# Fitting a nanobody to a glutathione S-transferase family protein

The nanobody covers a short helix, the loop after it and an exposed strand edge on its target, a glutathione S-transferase family protein from Enterobacteriaceae.

Target sequence: MITLWGRNNSTNVKKVLWTLEELELPYQQIQAGGKFGVNHDADYLAMNPNGLVPLLKDDETNLLLWESNAIVRYLAAQYGQKPAMG

Starting nanobody: QVQLQESGGGLEQPGGSLRLSCATSGVIRDLQASGWYRQAPGKQRELVATFVKGRGINYADFVEGRFTISRDNAKNTVYLQMNGLRPEDTAVYYCHALEKLPIPGVMQQYWGQGTQVTVSS

Co-folded model of the target and the binder:
């Protein structure tokens, strides 16, 4: 299960959302940051001490990723595959 | 490599006390967070208490001052002192650590196997 914390109007979160959709990955999104709060709650900071969005958790790899570019690279490397020739 | 091992769980009466320990084998180079979570039957795992780099100690609201997290750096051990135990504290308690890896933006989680705490009614 992939969980993404972030608000839809964040440029950094939009990059991650677009990547998840392009890779056709199932995910759950939790609104966080800005007016939604959450990103300074104790349980969020225990996963992401910098208190910023986005944050991605991947239960299959047991990894947490901070920072949109790192998340995009991770998703591409972990779940991106070359299409079958055709 | 890095392993977390909990101990100190058991059966207690309401109002009783337990002290949980979490020993870390191996070395975490860039520790970002460490502490305790719990999971009761049929519930999701929830934070109890954590040390968070740059932010100090955080407790869940339900702790209500009854639990105290502490650390012995010389022994690489994190403790949870649990006082005023209640039946709703019955759960498996897990030790957790978060390491920042040398790959930018990538964090490794470590979990112990859990220790059962049961508080009778």
């Amino acid at each position: 299960m992939i969980t993404l914390w972030g608000r839809n109007n964040s440029t950094n979160v939009k990059k991650v959302l677009w990547t998840l959709e392009e890779l056709e990955l199932p995910y759950q999104q939790i609104q966080a940051g800005g007016k939604f709060g959450v990103n300074h709650d104790a349980d969020y900071l225990a996963m992401n001490p910098n208190g910023l969005v986005p944050l991605l958790k991947d239960d299959e790899t047991n990894l947490l990723l901070w920072e949109s570019n790192a998340i995009v690279r991770y998703l591409a490397a972990q779940y991106g595959q070359k299409p079958a020739m055709g | 490599q890095v392993q977390l091992q909990e101990s100190g769980g058991g059966l207690e009466q309401p109002g009783g006390s337990l002290r949980l320990s979490c020993a870390t084998s191996g070395v975490i180079r860039d520790l970002q967070a460490s502490g305790w979570y719990r999971q009761a039957p049929g519930k999701q795992r929830e934070l109890v208490a954590t040390f968070v780099k740059g932010r100090g100690i955080n407790y869940a609201d339900f702790v209500e001052g009854r639990f105290t997290i502490s650390r012995d750096n010389a022994k690489n051990t994190v403790y949870l002192q649990m006082n005023g135990l209640r039946p709703e504290d019955t759960a498996v308690y897990y030790c957790h650590a978060l390491e920042k890896l040398p790959i930018p933006g990538v964090m490794q989680q470590y979990w112990g196997q859990g220790t059962q705490v049961t508080v009778s009614s």

Numbering is sequential along each chain, not by an antibody scheme. Initially, the binder's CDR2 lies against target Ala42, Leu45 and Pro49, while CDR3 follows the target's backbone from Asn62 to Trp66.

Nothing here has been made or tested; all structures and outcomes are computed. Each mutant is compared with the parent sequence, the best design so far, and its substitutions carry forward only where stated.

## Mutant 1

Q: What is the predicted binding consequence of Asn58 to Leu with Gln108 to Arg?

A: Improvement. Leu58 keeps target Ala42 and adds target Leu45, plausibly burying more hydrophobic surface. Arg108 rests on target Leu63, as glutamine did. Either could be responsible, and both enter the parent sequence.

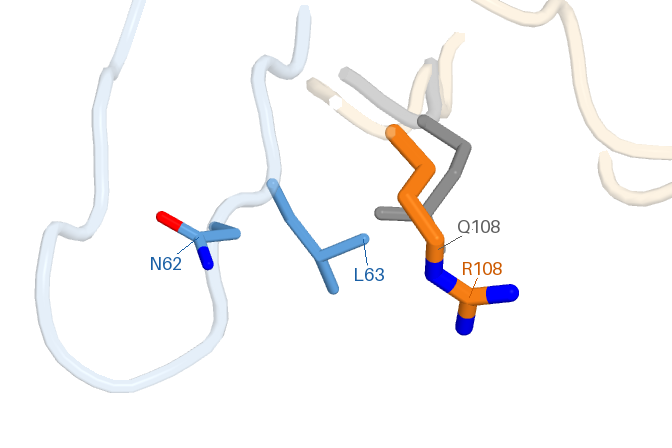
Gln108 to Arg beside target Asn62 and Leu63, with the old side chain gray, the new one orange and target residues blue. In every panel, a dashed line is a polar contact in that particular model; the discussion ignores those that don't recur across predictions.

## Mutant 2

Q: If you try Arg55 to Lys with Leu58 to Gln, what do you anticipate for binding?

A: A predicted decline. Lysine keeps the charge but loses arginine's contact with target Leu45 and its hydrogen bond to the target's Pro49 backbone. Polar Gln58 also leaves target Leu45.

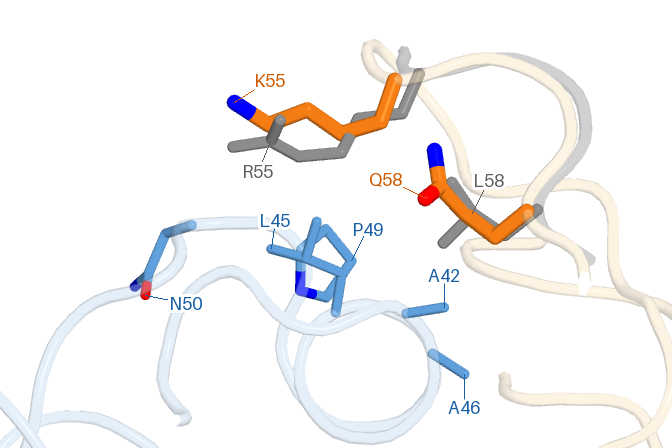
Arg55 to Lys and Leu58 to Gln near target Ala42, Leu45 and Pro49.

## Mutant 3

Q: Pick the word for modelled binding with Lys53 to Arg and Leu58 to Phe: stronger or weaker?

A: Weaker. Position 53 only grazes target Pro49 either way. Phe58 keeps leucine's partners, but binder Leu47 loses target Ala46, so the ring may unsettle nearby packing.

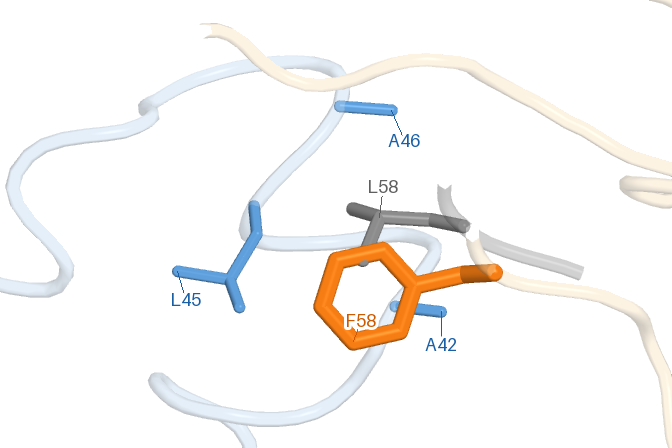
Leu58 to Phe beside target Ala42, Leu45 and Ala46.

## Mutant 4

Q: What verdict describes the computed effect of Arg55 to Ser with Leu98 to Gln?

A: Decline. Short Ser55 makes no lasting contact. Gln98 trades packing against target Met47 for a hydrogen bond to its backbone, and binder Met107 loses its packing against target Leu64.

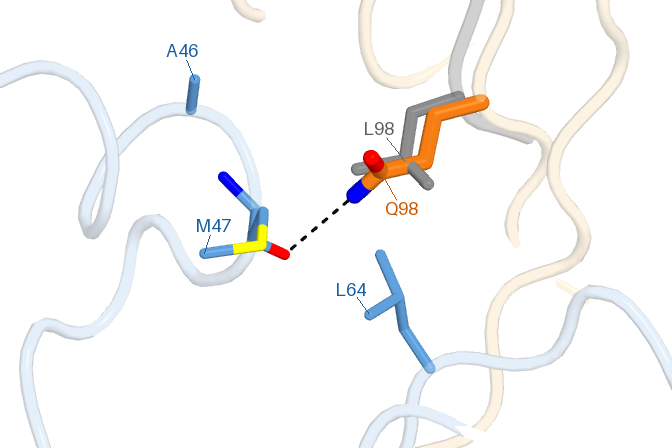
Leu98 to Gln beside target Ala46, Met47 and Leu64.

## Mutant 5

Q: What would you expect from Leu101 to Val with Met107 to Phe?

A: Essentially no change in predicted binding, so the parent sequence stays. Position 101 gives up only a marginal contact. Phe107 preserves the backbone bond to target Leu64 and covers target Leu64 and Trp66, suggesting either hydrophobic side chain serves.

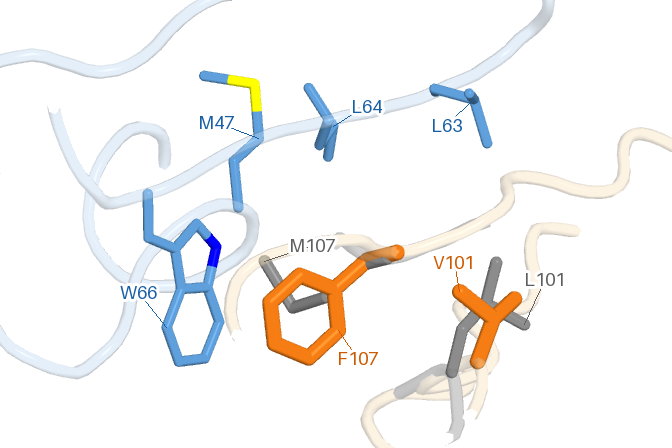
Met107 to Phe and Leu101 to Val near target Leu63, Leu64 and Trp66.

## Mutant 6

Q: Is predicted binding stronger or weaker with Arg55 to Phe and Val106 to Asp?

A: Much weaker. The binder cannot be placed reliably, so its contacts are unknown. Val106 lay against target Leu63 and Leu65, where burying a charge would probably be costly.

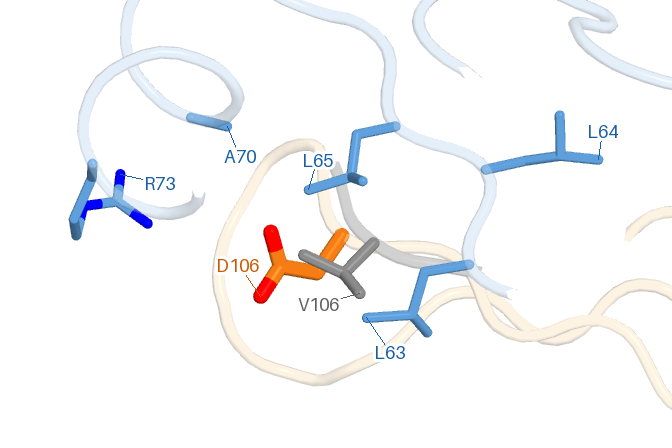
Val106 to Asp near target Leu63, Leu65 and Arg73.

## Mutant 7

Q: What is the modelled consequence of Leu98 to Glu with Arg108 to Asn?

A: Decline. Glu98 loses target Met47 and brings a carboxylate toward target Leu64, a likely mismatch. Asn108 still meets target Leu63, though it could share the blame.

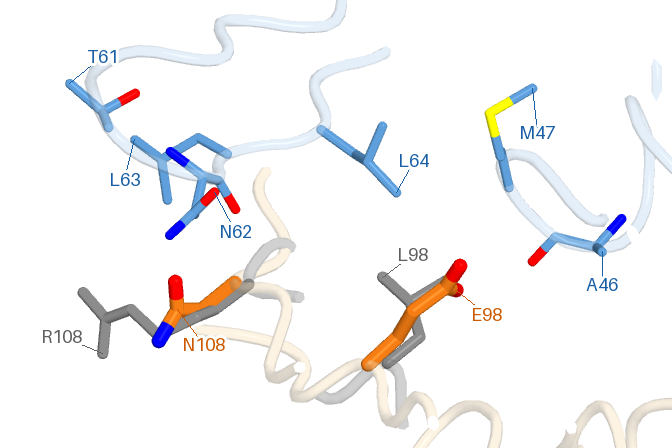
Leu98 to Glu and Arg108 to Asn near target Met47, Leu63 and Leu64.

## Mutant 8

Q: If you try Leu98 to Lys with Val106 to Tyr, what should happen to binding?

A: A large predicted decline. Lys98 exchanges hydrophobic packing for hydrogen bonds to the backbone of target Ala46 and Met47, while Tyr106 adds target Tyr74. These gains may not repay the cost of accommodating a charge and a rigid ring.

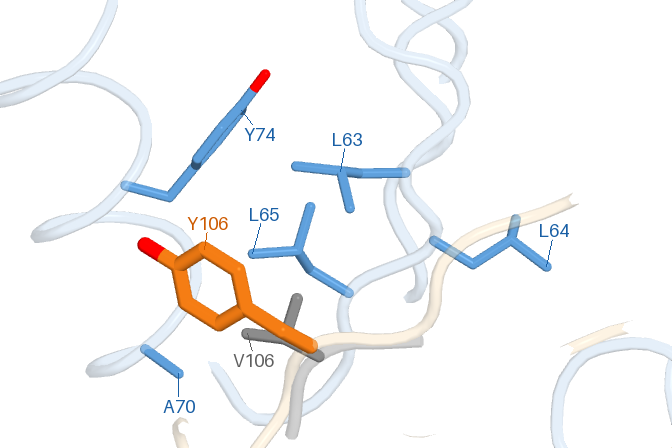
Val106 to Tyr beside target Leu63, Leu65 and Tyr74.

## Mutant 9

Q: Stronger or weaker: which fits computed binding with Arg55 to Ile and Pro104 to Gly?

A: Neither; about equal, and the parent sequence stays. Ile55 lacks arginine's hydrogen bond but lies against target Leu45 and Pro49, which may compensate. Position 104 only skims target Ala70 either way.

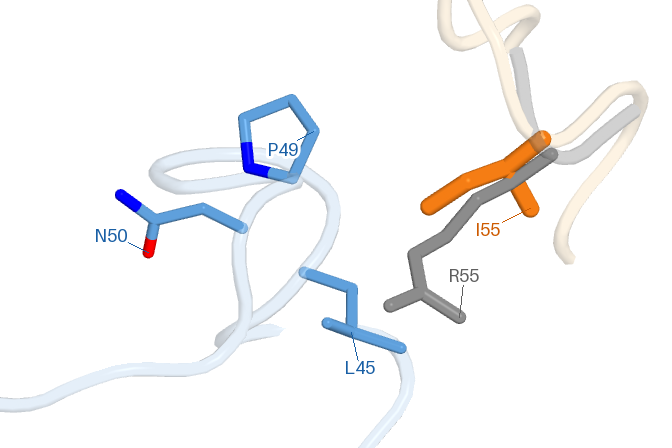
Arg55 to Ile beside target Leu45, Pro49 and Asn50.

## Mutant 10

Q: Which word sums up the prediction for Leu98 to Asp with Gly105 to Leu?

A: Decline, and a steep one. No trustworthy arrangement emerges to explain it. An acid near target Met47 and Leu64 could be unfavorable, as could bulk where glycine pairs with the target's Trp66 backbone.

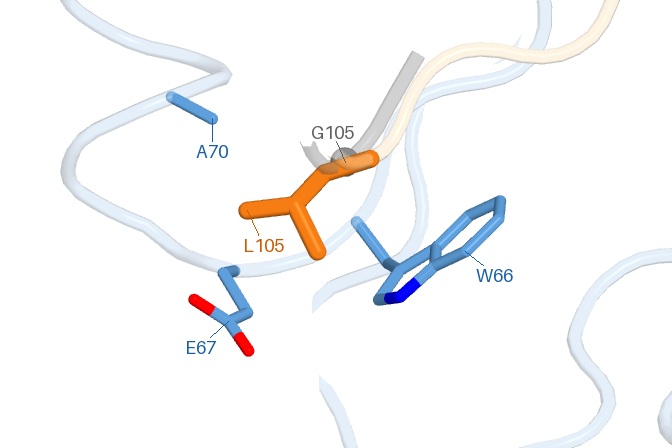
Gly105 to Leu near target Trp66, Glu67 and Ala70.

## Mutant 11

Q: What do you anticipate from Val52 to Thr with Gln109 to Gly?

A: A decline in modelled binding. Thr52 gives up target Pro49 and merely brushes target Ala46. Gly109 keeps the backbone bond to target Asn62 but has no side chain to cover target Leu64.

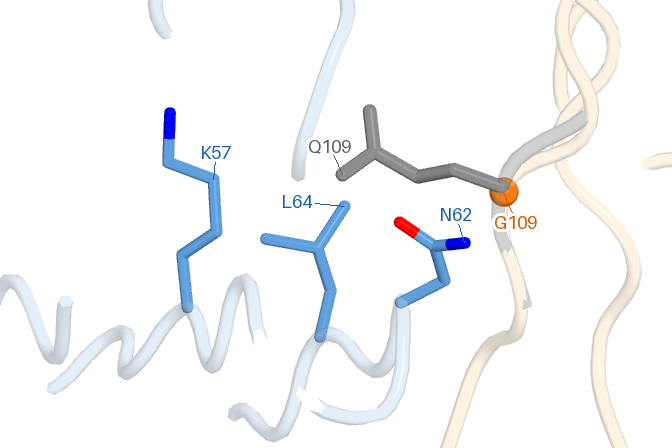
Gln109 to Gly beside target Lys57, Asn62 and Leu64.

## Mutant 12

Q: Do Ala33 to Pro and Leu58 to Tyr make predicted binding stronger or weaker?

A: Weaker. Pro33, in CDR1, settles against target Ala46, but binder Leu47 loses that partner and Tyr58 loses target Leu45. As with phenylalanine, a ring may suit this helix less well than leucine.

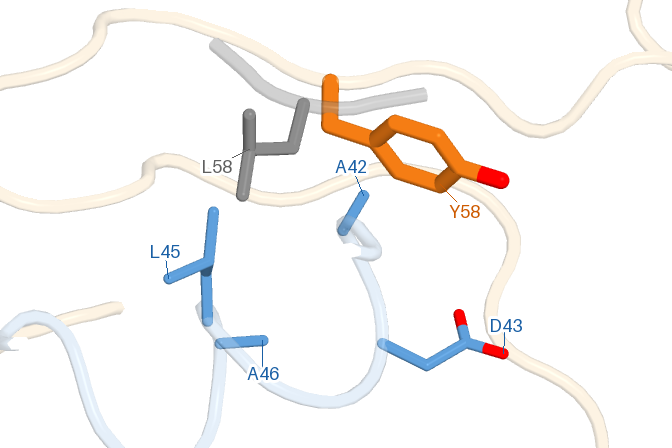
Leu58 to Tyr beside target Ala42, Leu45 and Ala46.

## Mutant 13

Q: What is the computed consequence of Gly105 to Ile with Arg108 to Trp?

A: Decline, by a wide margin. Ile105 leans on target Trp66 but loses glycine's backbone bond to it, perhaps because branching distorts the loop. Trp108 keeps target Leu63 and adds target Asn62; its separate effect is unknown.

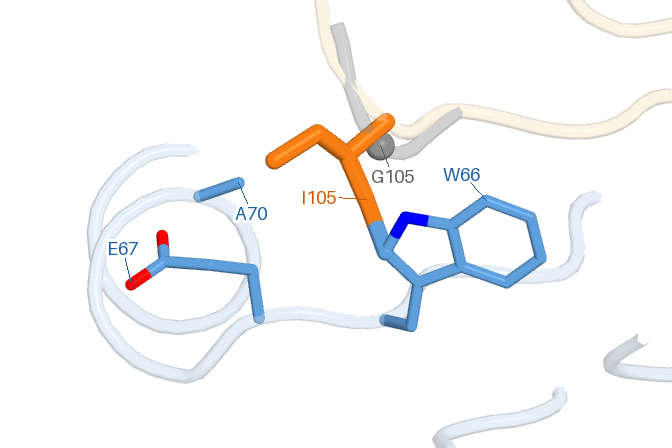
Gly105 to Ile beside target Trp66, Glu67 and Ala70.

## Mutant 14

Q: If you try Leu101 to Ile with Gly105 to Asp, what outcome do you expect?

A: A predicted decline. Position 101 remains peripheral. Asp105 loses the backbone bond to target Trp66 and sits against target Glu67, where the negative charges probably repel.

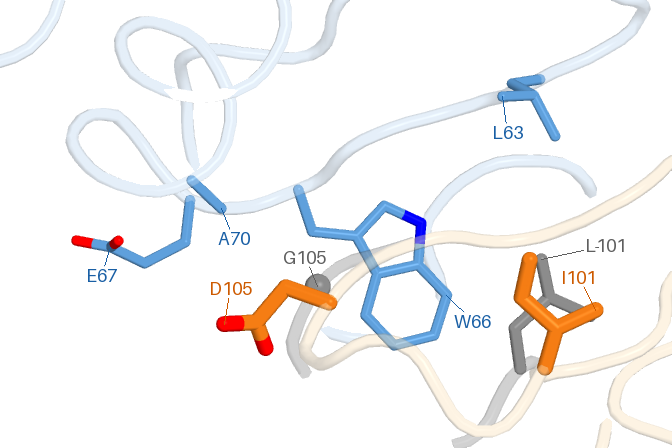
Gly105 to Asp and Leu101 to Ile near target Leu63, Trp66 and Glu67.

## Mutant 15

Q: Pick the word for modelled binding with Val52 to Asn and Val106 to Met: stronger or weaker?

A: Stronger. Asn52 trades contact with target Pro49 for a hydrogen bond to the target's Ala46 backbone. Met106 keeps target Leu63 and Leu65 and reaches target Tyr74. Tyrosine reached it too, so methionine's flexibility may matter. Both substitutions join the parent sequence, their contributions unseparated.

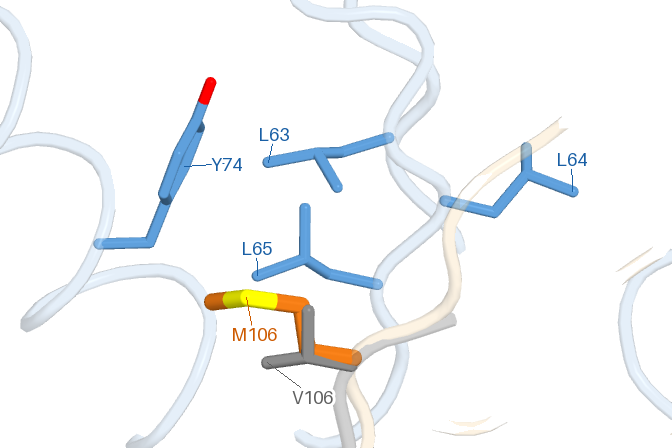
Val106 to Met beside target Leu63, Leu65 and Tyr74.

## Mutant 16

Q: What verdict describes the predicted effect of Arg108 to Trp with Gln109 to Tyr?

A: Decline, a large one. Trp108 adds target Asn62, while Tyr109 adds target Lys57 and Leu63 and hydrogen bonds to target Asp59 and the Asp58 backbone. These richer contacts do not explain the result.

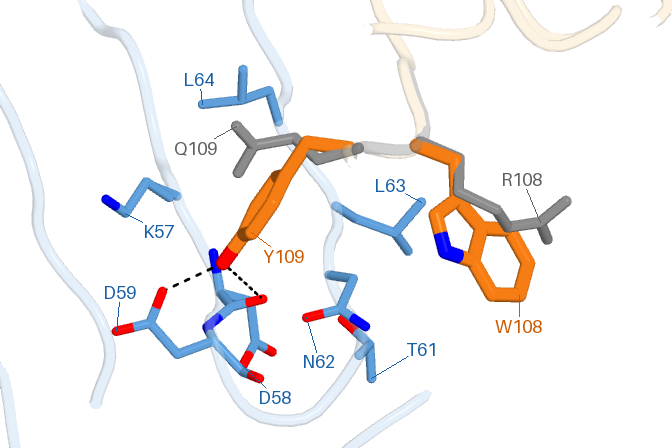
Gln109 to Tyr and Arg108 to Trp near target Lys57, Asp59, Asn62 and Leu63.

## Mutant 17

Q: What would you anticipate from Met106 to Phe with Gln109 to Lys?

A: A sharp decline in computed binding. Phe106 loses target Leu63 and picks up target Ala70, again suggesting that a ring fits awkwardly. Lys109 gains a salt bridge to target Asp59, which does not rescue the pair.

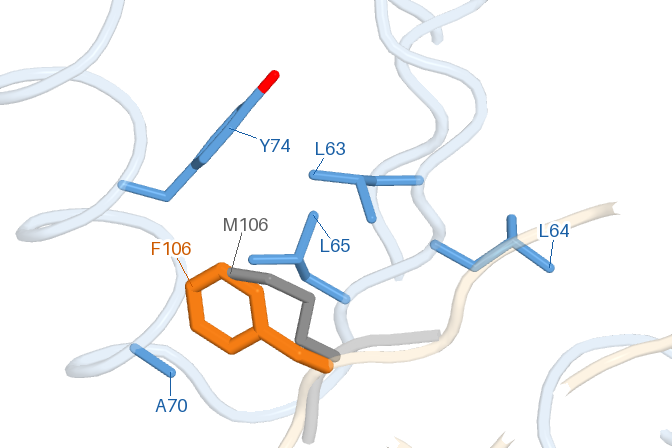
Met106 to Phe near target Leu63, Leu65, Ala70 and Tyr74.

## Mutant 18

Q: Is predicted binding stronger or weaker with Leu101 to Val and Gly105 to Arg?

A: Weaker. Val101 loses a faint contact with target Leu63. Arg105 keeps the backbone bond and spreads over target Trp66, Glu67 and Ala70, but binder Met106 loses target Tyr74, possibly displaced by its larger neighbor.

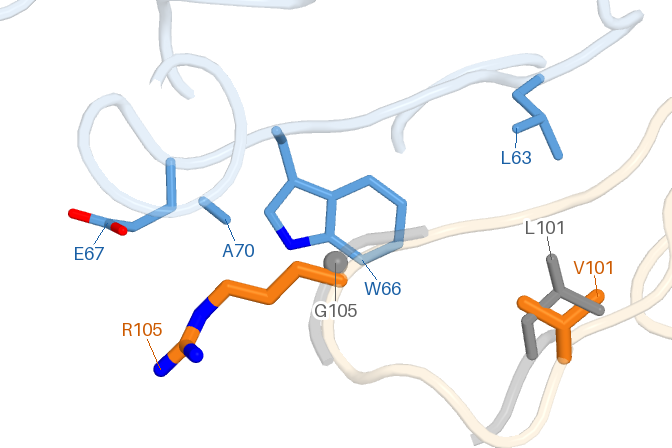
Gly105 to Arg and Leu101 to Val near target Leu63, Trp66, Glu67 and Ala70.

## What this target wants from a binder

The best design is mutant 15, carrying Val52 to Asn, Asn58 to Leu, Val106 to Met and Gln108 to Arg. It is predicted to be far better than the start, with moderate confidence in its interface.

Final sequence: QVQLQESGGGLEQPGGSLRLSCATSGVIRDLQASGWYRQAPGKQRELVATFNKGRGILYADFVEGRFTISRDNAKNTVYLQMNGLRPEDTAVYYCHALEKLPIPGMMRQYWGQGTQVTVSS

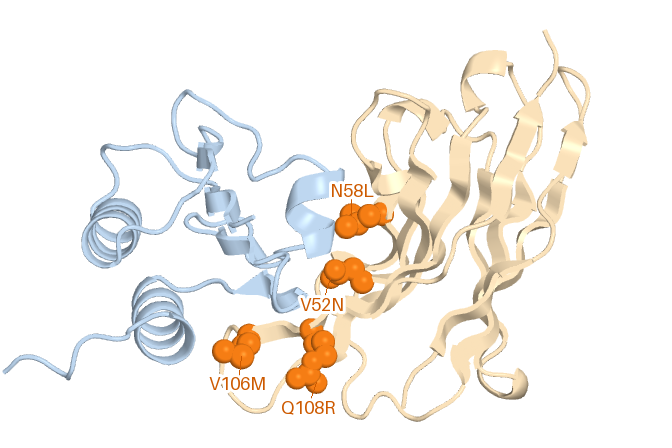
The final complex, with the target pale blue, the binder pale orange and side chains that differ from the start as orange spheres.

Because substitutions come in pairs, preferences at single positions are inferences. The predictions favor a CDR3 whose backbone at 105, 107 and 109 pairs with target Trp66, Leu64 and Asn62. They favor glycine at binder 105, flexible hydrophobic methionine at 106, methionine or phenylalanine at 107, arginine at 108, glutamine at 109 and leucine at 98.

Against the target's helix and loop, they favor binder Leu58 alongside framework Leu47, Asn52 as a hydrogen-bond donor, and arginine or isoleucine at 55 to engage target Leu45 and Pro49.

They disfavor polar or charged residues at binder 98, added bulk or charge at 105, an acid at 106, and aromatic rings at 58, 106, 108 and 109, even when those rings touch more of the target.